Biochemist: How does a small protein hold on to a surface where many arginines surround exposed aliphatic side chains? It has to accommodate positive charge and cover greasy patches at once.

Structural biologist: That is the problem at this site on a polyketide cyclase from Agromyces, shown here as what may be a single domain. All structures and binding effects are computed estimates, with no experimental test behind them.

Biochemist: Here are the target and the starting design, a 70-residue minibinder.

Target: MTTIERHVDIAASPEVVFDLVCNLHGYGRWLPSAGDYEGTSEISPPPMAVGTTYVERSRRGVRHGVVIALARPDVVAFRQPMTLRPSLAGTIDSTVSMSVSANSIGARVTRTVELGIPRRLALVRSIVVGRYARESERMLRALKAFAEMPGDPD

Starting binder: PSYRERRIAFLAPRFPELYARYAEVKAEYDAEQARSDSGSEEEFEAAEERLDGIEDRPLDVYFALLEAAA

The two are predicted to dock like this:
Amino acid sequence: MTTIERHVDIAASPEVVFDLVCNLHGYGRWLPSAGDYEGTSEISPPPMAVGTTYVERSRRGVRHGVVIALARPDVVAFRQPMTLRPSLAGTIDSTVSMSVSANSIGARVTRTVELGIPRRLALVRSIVVGRYARESERMLRALKAFAEMPGDPD
Amino acid sequence: PSYRERRIAFLAPRFPELYARYAEVKAEYDAEQARSDSGSEEEFEAAEERLDGIEDRPLDVYFALLEAAA
């Protein structure tokens, strides 16, 4: 088991920030395709709840995700194991938790990824960890940039 | 010996050309990863550009090794 943790401080209210990270239907507004992330699709109809399912397809594999915890505006968590291509390479188990807390500038978002990397991937374990770490960084930077944009251009 | 060392001892003599290619592209990845710094947005984007395509090479070769060993 490997844990990746990143955080970002955002000049926006915890409620605004939480609603962005929680609402998978809205991810296309702010989270660009990059690396192993090529969008979130096949999402259960609103509202977001524990048990909401989704799919994230990419050339590297497919994630079948489910919301496993949701407590607005504090935390949302997902389990989204990724079945690799080719399937012989196995499945990387993944649990993603995003917690939001208030601070002096607005909110801190902490993204925690817990990985179960199969032993057959031992020789590329550091690459897998690095890809998930960069994905976490990419998401948090995109969230901050979007959430801190002026809502009114004047 | 570690699990990693046992995997190498198994794969390298059985598939020497694929293993040598994996070792080469893994070393290239490790070198670029060691130079990466994700401070400013510009530094993050620069690191992303340097690693673009590089991190797929060792995965692709290693998955070919797994297929050959299956």

Every mutation is in the binder, and each variant is compared with the running best, initially this design. What happens with L11A and K26D?

Structural biologist: The predicted effect is strongly negative, with no reliable bound arrangement. In the starting binder's first helix, Leu11 grazes target Leu123, while Lys26 in the second hydrogen-bonds to target Ser126 and lies against Ile127. Aspartate may be too short and polar to cover that isoleucine, but either mutation could be responsible.

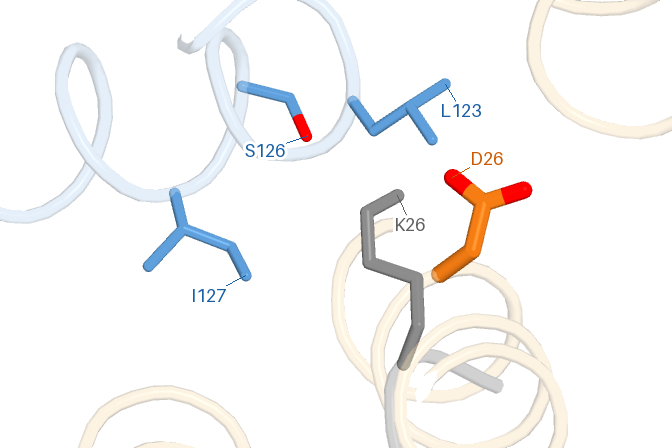
K26D is overlaid on the earlier pose near target Leu123, Ser126 and Ile127, with the old side chain gray, the new one orange and target residues blue. Throughout, dashed lines are the polar contacts of just the one model drawn; the text counts only contacts that most of the models share.

Biochemist: What about Y62W with F63L, in the fourth helix?

Structural biologist: Their predicted effect is also strongly negative. Binder Trp62 keeps the tyrosine's contacts with target Arg120, Leu121, Leu123 and Val124, and Leu63 still meets target Pro86 and Ala89. However, binder Leu59 loses target Ile127 and Arg131. The changed shapes may shift the helix, though the retained contacts explain little.

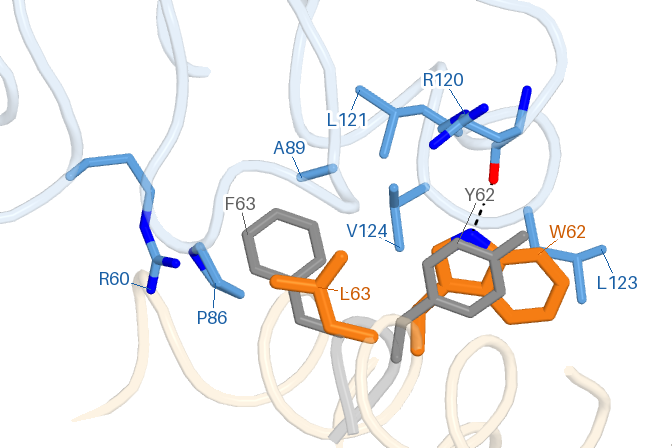
Y62W and F63L are shown with target Pro86, Ala89, Arg120, Leu121, Leu123 and Val124.

Biochemist: And E48S with L51V, in the third helix?

Structural biologist: That pair has a negative predicted effect. Binder Glu48 forms salt bridges with target Arg134 and Arg138, which serine hardly reaches, while Val51 keeps the leucine's contact with Arg134. The missing carboxylate is a plausible cause, even though binder Asp52 picks up a bridge to Arg138.

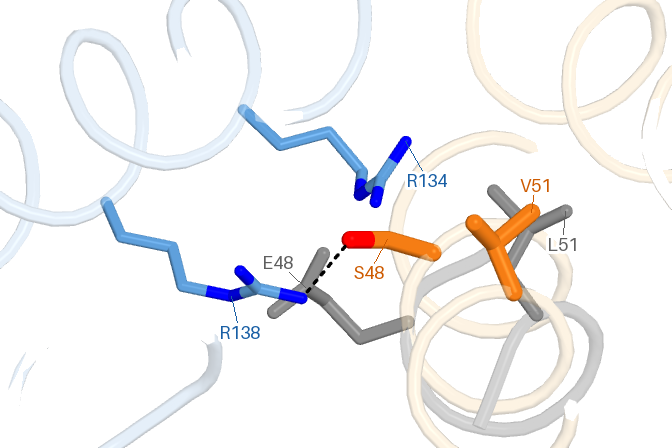
E48S and L51V appear beside target Arg134 and Arg138.

Biochemist: Suppose we combine Y22A, S40N, E55Y and L59Q.

Structural biologist: The prediction is sharply negative, and the binder cannot be placed with confidence. Its Tyr22 normally rests on target Leu123, and its Leu59 on Val124 and Ile127, so alanine and glutamine probably strip away nonpolar cover. Binder Glu55 also gives up the charge that pairs with target Arg131 and Arg134, whereas Ser40 has little contact to lose.

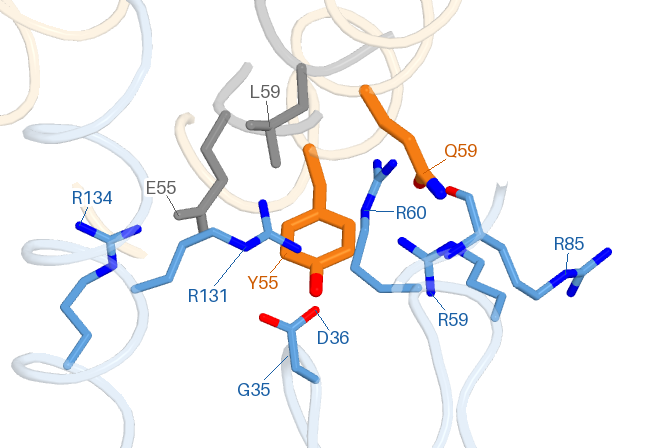
E55Y and L59Q are superimposed on the earlier pose near target Arg59, Arg60, Arg131 and Arg134.

Biochemist: How do P58F and L59W fare?

Structural biologist: They give a large negative predicted effect. Both fourth-helix rings find partners: binder Phe58 adds target Val124, and Trp59 reaches Leu84 and Leu121 while leaving Arg131. Meanwhile, binder Arg7 and Lys26 lose their hold on target Leu123, Ser126 and Ile127. I infer that the extra bulk pushes the neighboring helices away.

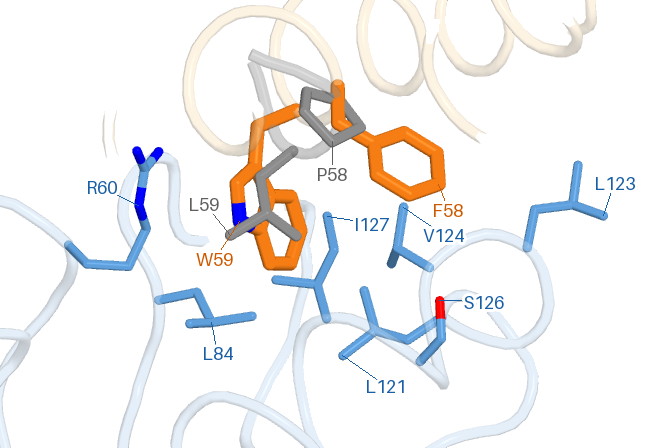
P58F and L59W are drawn with target Arg60, Leu84, Leu121, Val124 and Ile127.

Biochemist: What do S38R and Y62M do?

Structural biologist: The effect on predicted binding is strongly negative. Binder Met62 keeps target Leu123 and Val124 but loses the tyrosine's contacts with Arg120 and Leu121, including a hydrogen bond to the Arg120 backbone. In a binder loop, Ser38 skims target Glu137 and Arg141, and its arginine replacement finds no lasting partner.

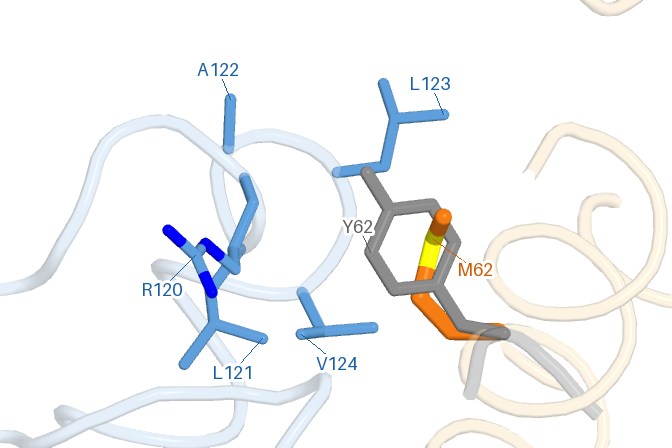
Y62M is shown against the target stretch from Arg120 to Val124.

Biochemist: And Y62M with S38G instead?

Structural biologist: The predicted effect is still negative, but less so. Binder Met62 loses the same contacts, suggesting that a flexible chain covers this patch less well than a ring. Gly38 just brushes target Arg141. These two variants differ only at position 38, so arginine is the poorer choice there, perhaps through repulsion from Arg141.

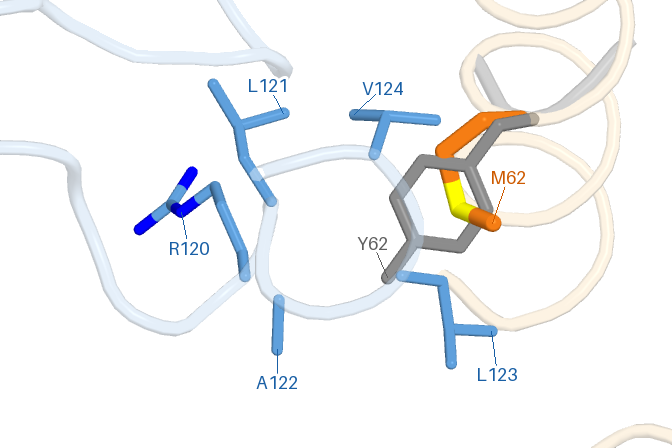
Y62M is seen in this variant with target Arg120, Leu121, Leu123 and Val124.

Biochemist: Where do L11Q and E67D lead?

Structural biologist: To a strongly negative predicted effect. Binder Gln11 loses the leucine's faint contact with target Leu123, and Asp67, in the fourth helix, scarcely reaches the target Leu88 that glutamate rests on. Binder Glu41 also loses its bridge to target Arg141. Such distant changes suggest a shifted pose, though the local contacts hardly account for it.

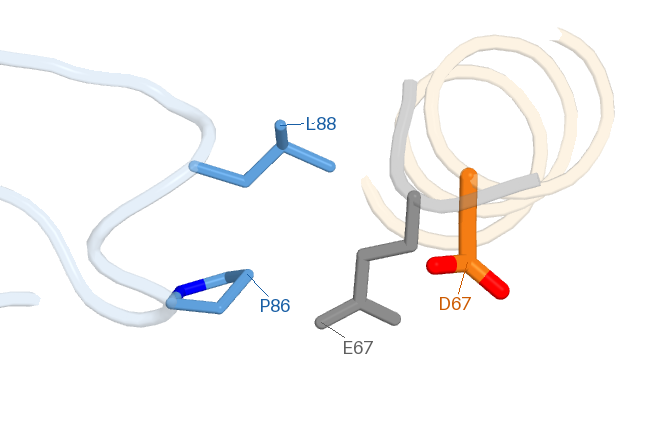
E67D sits beside target Pro86 and Leu88.

Biochemist: Take Y3F, F44H, E55V and E67N together.

Structural biologist: Their predicted effect is roughly neutral, so the running best stays. Binder Phe3 keeps target Arg119 but loses Ala122, and Asn67 keeps Leu88. Binder His44 trades broad packing for a hydrogen bond to target Glu137. Val55 still touches target Arg131 without the glutamate's salt bridges, so those may be dispensable, or offset by other changes.

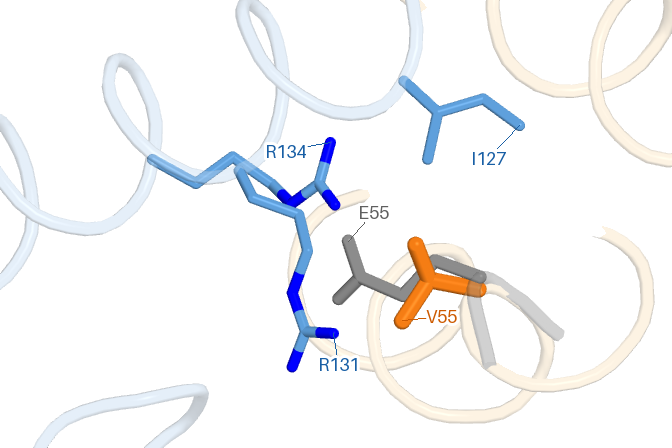
E55V is pictured with target Ile127, Arg131 and Arg134.

Biochemist: What about R7E, E55A, D56P and Y62F?

Structural biologist: The predicted effect is positive, and all four carry forward in the new running best. Binder Glu7 touches target Leu123 as arginine does, but its charge may better suit this basic surface. Phe62 keeps target Leu121, Leu123 and Val124 without the hydroxyl's hydrogen bond.

In the binder's loop, Ala55 and Pro56 give up the salt bridges to target Arg59, Arg60, Arg131 and Arg134. Elsewhere, binder Asp30 and Gln33 gain hydrogen bonds to target Ser126, and the Phe44 backbone gains one to Arg134. Proline may stiffen the loop and help seat the helices, but no mutation can be credited alone.

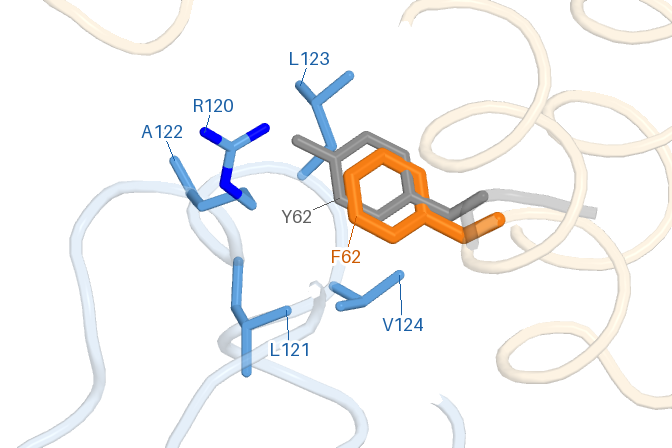
Y62F faces target Arg120, Leu121, Leu123 and Val124.

Biochemist: From that design, what do Y22F and E67I do?

Structural biologist: Their predicted effect is positive, and both join the running best. In the binder's second helix, Phe22 gives up a hydrogen bond to the target Leu123 backbone but packs against both Leu123 and Val124. Binder Ile67 meets target Pro86 and Leu88, as glutamate does, without bringing a charge to them. Both mutations plausibly match nonpolar surface to nonpolar surface.

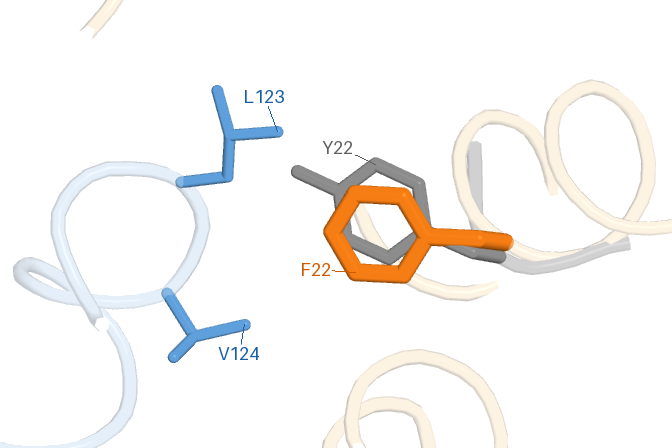
Y22F is shown with target Leu123 and Val124.

Biochemist: Now consider L11E, Y19F, F63S and A70I.

Structural biologist: The predicted effect is severely negative, leaving no trustworthy pose. Binder Leu11, Tyr19 and Ala70 only graze the target, whereas Phe63 covers its Pro86 and Ala89, a job serine is probably too small for. A charge at position 11 might also disturb the binder's own fold.

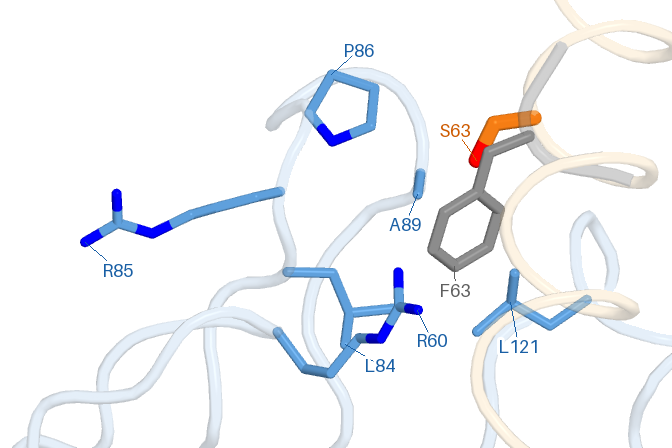
F63S is displayed near target Leu84, Pro86 and Ala89.

Biochemist: And E7Q with A47S?

Structural biologist: The prediction is essentially neutral, and neither is kept. Binder Gln7 stays on target Leu123 and adds a hydrogen bond to the Arg120 backbone, while Ser47 loses alanine's marginal contact with target Arg134. A negative charge at position 7 therefore seems unnecessary.

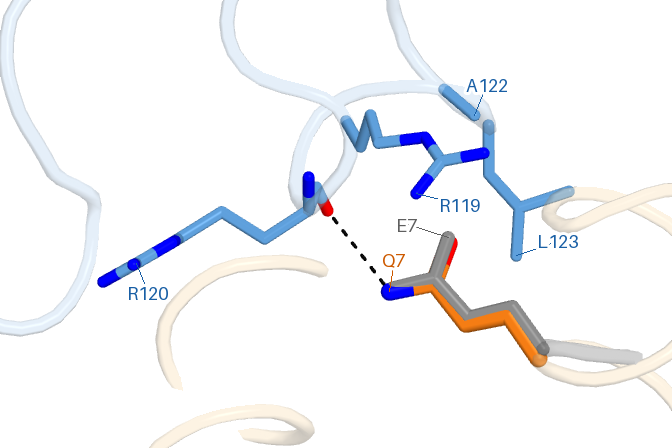
E7Q appears with target Arg119, Arg120 and Leu123.

Biochemist: How about D30N with L59Y?

Structural biologist: There is a large negative predicted effect. Binder Asn30 loses the aspartate's hydrogen bond to target Ser126. Tyr59 keeps target Arg60 and Ile127 but swaps Val124 for Arg131. As with tryptophan, a ring may fit poorly in the leucine's place, though neither is tested alone.

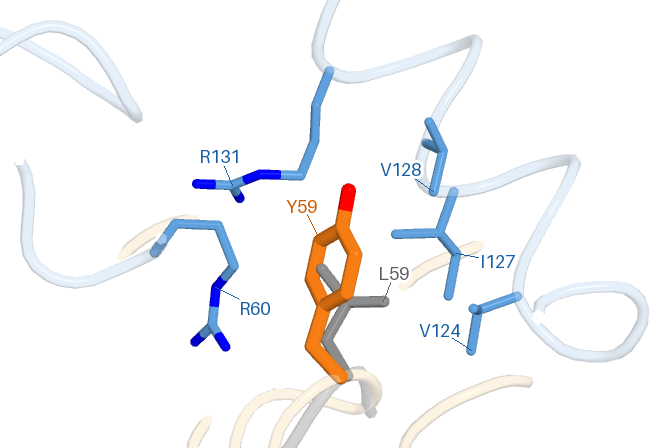
L59Y is drawn among target Arg60, Val124, Ile127 and Arg131.

Biochemist: What comes of K26W, S40Y, E41I and L66V?

Structural biologist: A strongly negative predicted effect, with the binder's position left uncertain. Isoleucine cannot replace binder Glu41's salt bridge to target Arg141, and valine may fall short of target Ala89, which Leu66 touches. Binder Lys26 and Ser40 make only glancing contacts in the running best, so large rings there could introduce crowding.

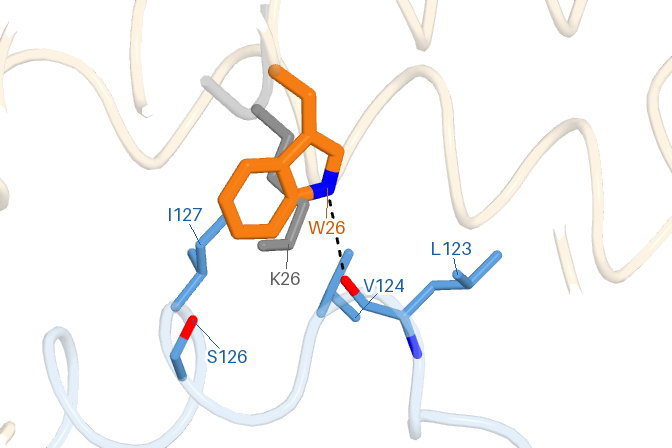
K26W is shown near target Leu123, Ser126 and Ile127.

Biochemist: And F22K with Y29M?

Structural biologist: Again the predicted effect is strongly negative, and no convincing complex emerges. These second-helix rings of the binder cover target Leu123, Val124 and Ile127. Lysine would put a positive charge against that greasy patch, and methionine may not reproduce the tyrosine's broad face.

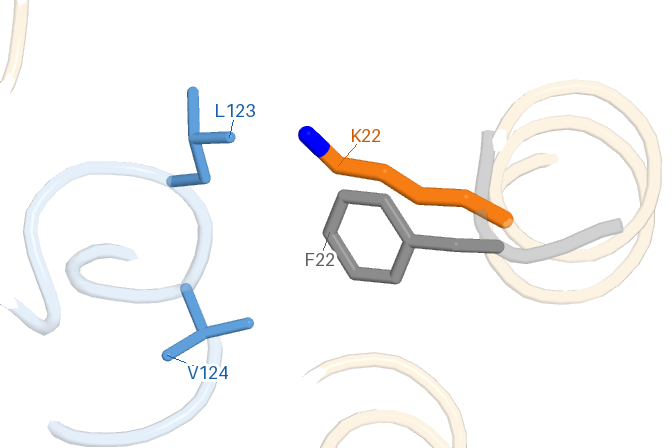
F22K is placed on the earlier pose beside target Leu123 and Val124.

Biochemist: What of E41F, P58K, F63M and L66H?

Structural biologist: They too have a large negative predicted effect, without a dependable pose. The binder loses the acid that pairs with target Arg141, and lysine replaces the proline resting on target Ile127. Its cover over target Pro86 and Ala89 also becomes more flexible and polar. Any of these could contribute.

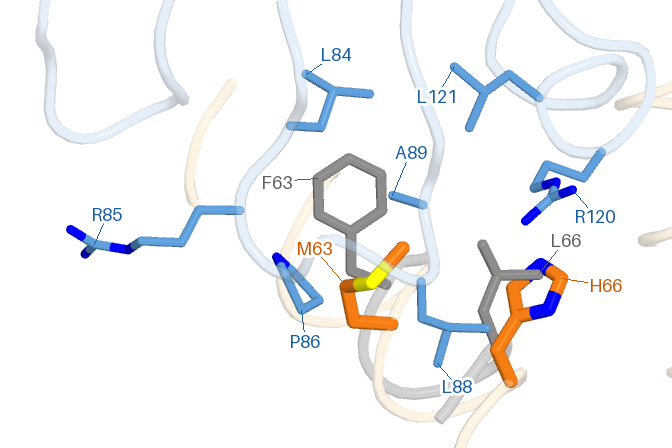
F63M and L66H are overlaid on the earlier pose near target Pro86, Leu88 and Ala89.

Biochemist: And E7D, K26F, Y29A and D30G?

Structural biologist: The predicted effect is heavily negative, and the binding mode is unresolved. Binder Glu7, Tyr29 and Asp30 contact target Leu123, Ile127 and Ser126 respectively, and all become shorter, while position 26 gains a ring. Glycine may also loosen the binder's second helix.

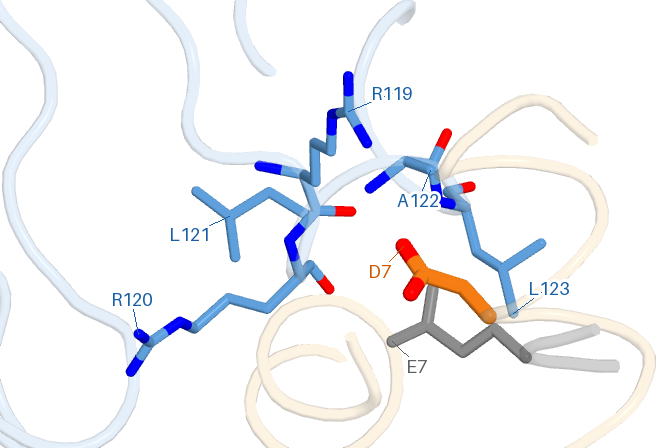
E7D is superimposed on the earlier pose near target Arg119, Arg120 and Leu123.

Biochemist: Which design is best overall?

Structural biologist: The one carrying R7E, Y22F, E55A, D56P, Y62F and E67I. Its interface is confidently modeled, and its predicted binding improves on the start.

Final binder: PSYREREIAFLAPRFPELYARFAEVKAEYDAEQARSDSGSEEEFEAAEERLDGIAPRPLDVFFALLIAAA

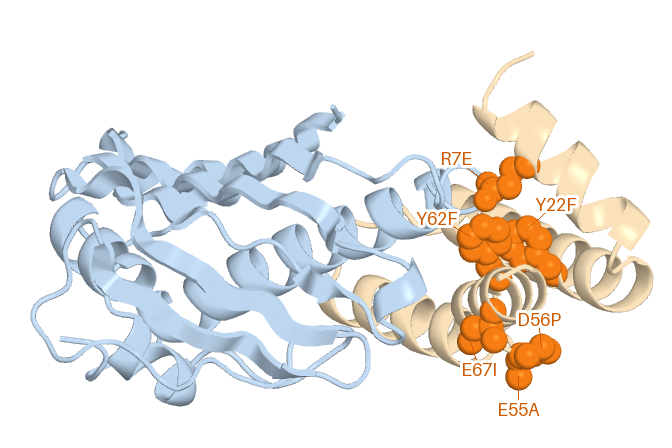
The final complex shows the target in pale blue and the binder in pale orange, with side chains that differ from the start as orange spheres.

Biochemist: So what does this target want from a binder?

Structural biologist: The predictions favor close nonpolar cover over target Leu121, Leu123, Val124 and Ile127, supplied by binder Phe22, Tyr29, Pro58, Leu59 and Phe62. Binder Phe63, Leu66 and Ile67 extend that cover to target Pro86, Leu88 and Ala89.

Around it, the favored design keeps acids at binder positions 41, 48 and 60, pairing with target Arg141, Arg134, Arg138 and Arg60. Binder Phe44 lies across the Arg134 to Arg141 stretch, and Asp30 hydrogen-bonds to target Ser126. Not every arginine needs an acid: the binder's loop can give up those at 55 and 56, and position 7 accepts glutamine.

The predictions argue against arginine at binder position 38 and, less directly because mutations come in groups, against bulky rings at 58 and 59, methionine or tryptophan at 62, replacing Leu11, and small or charged residues in place of the rings at 22, 29 and 63.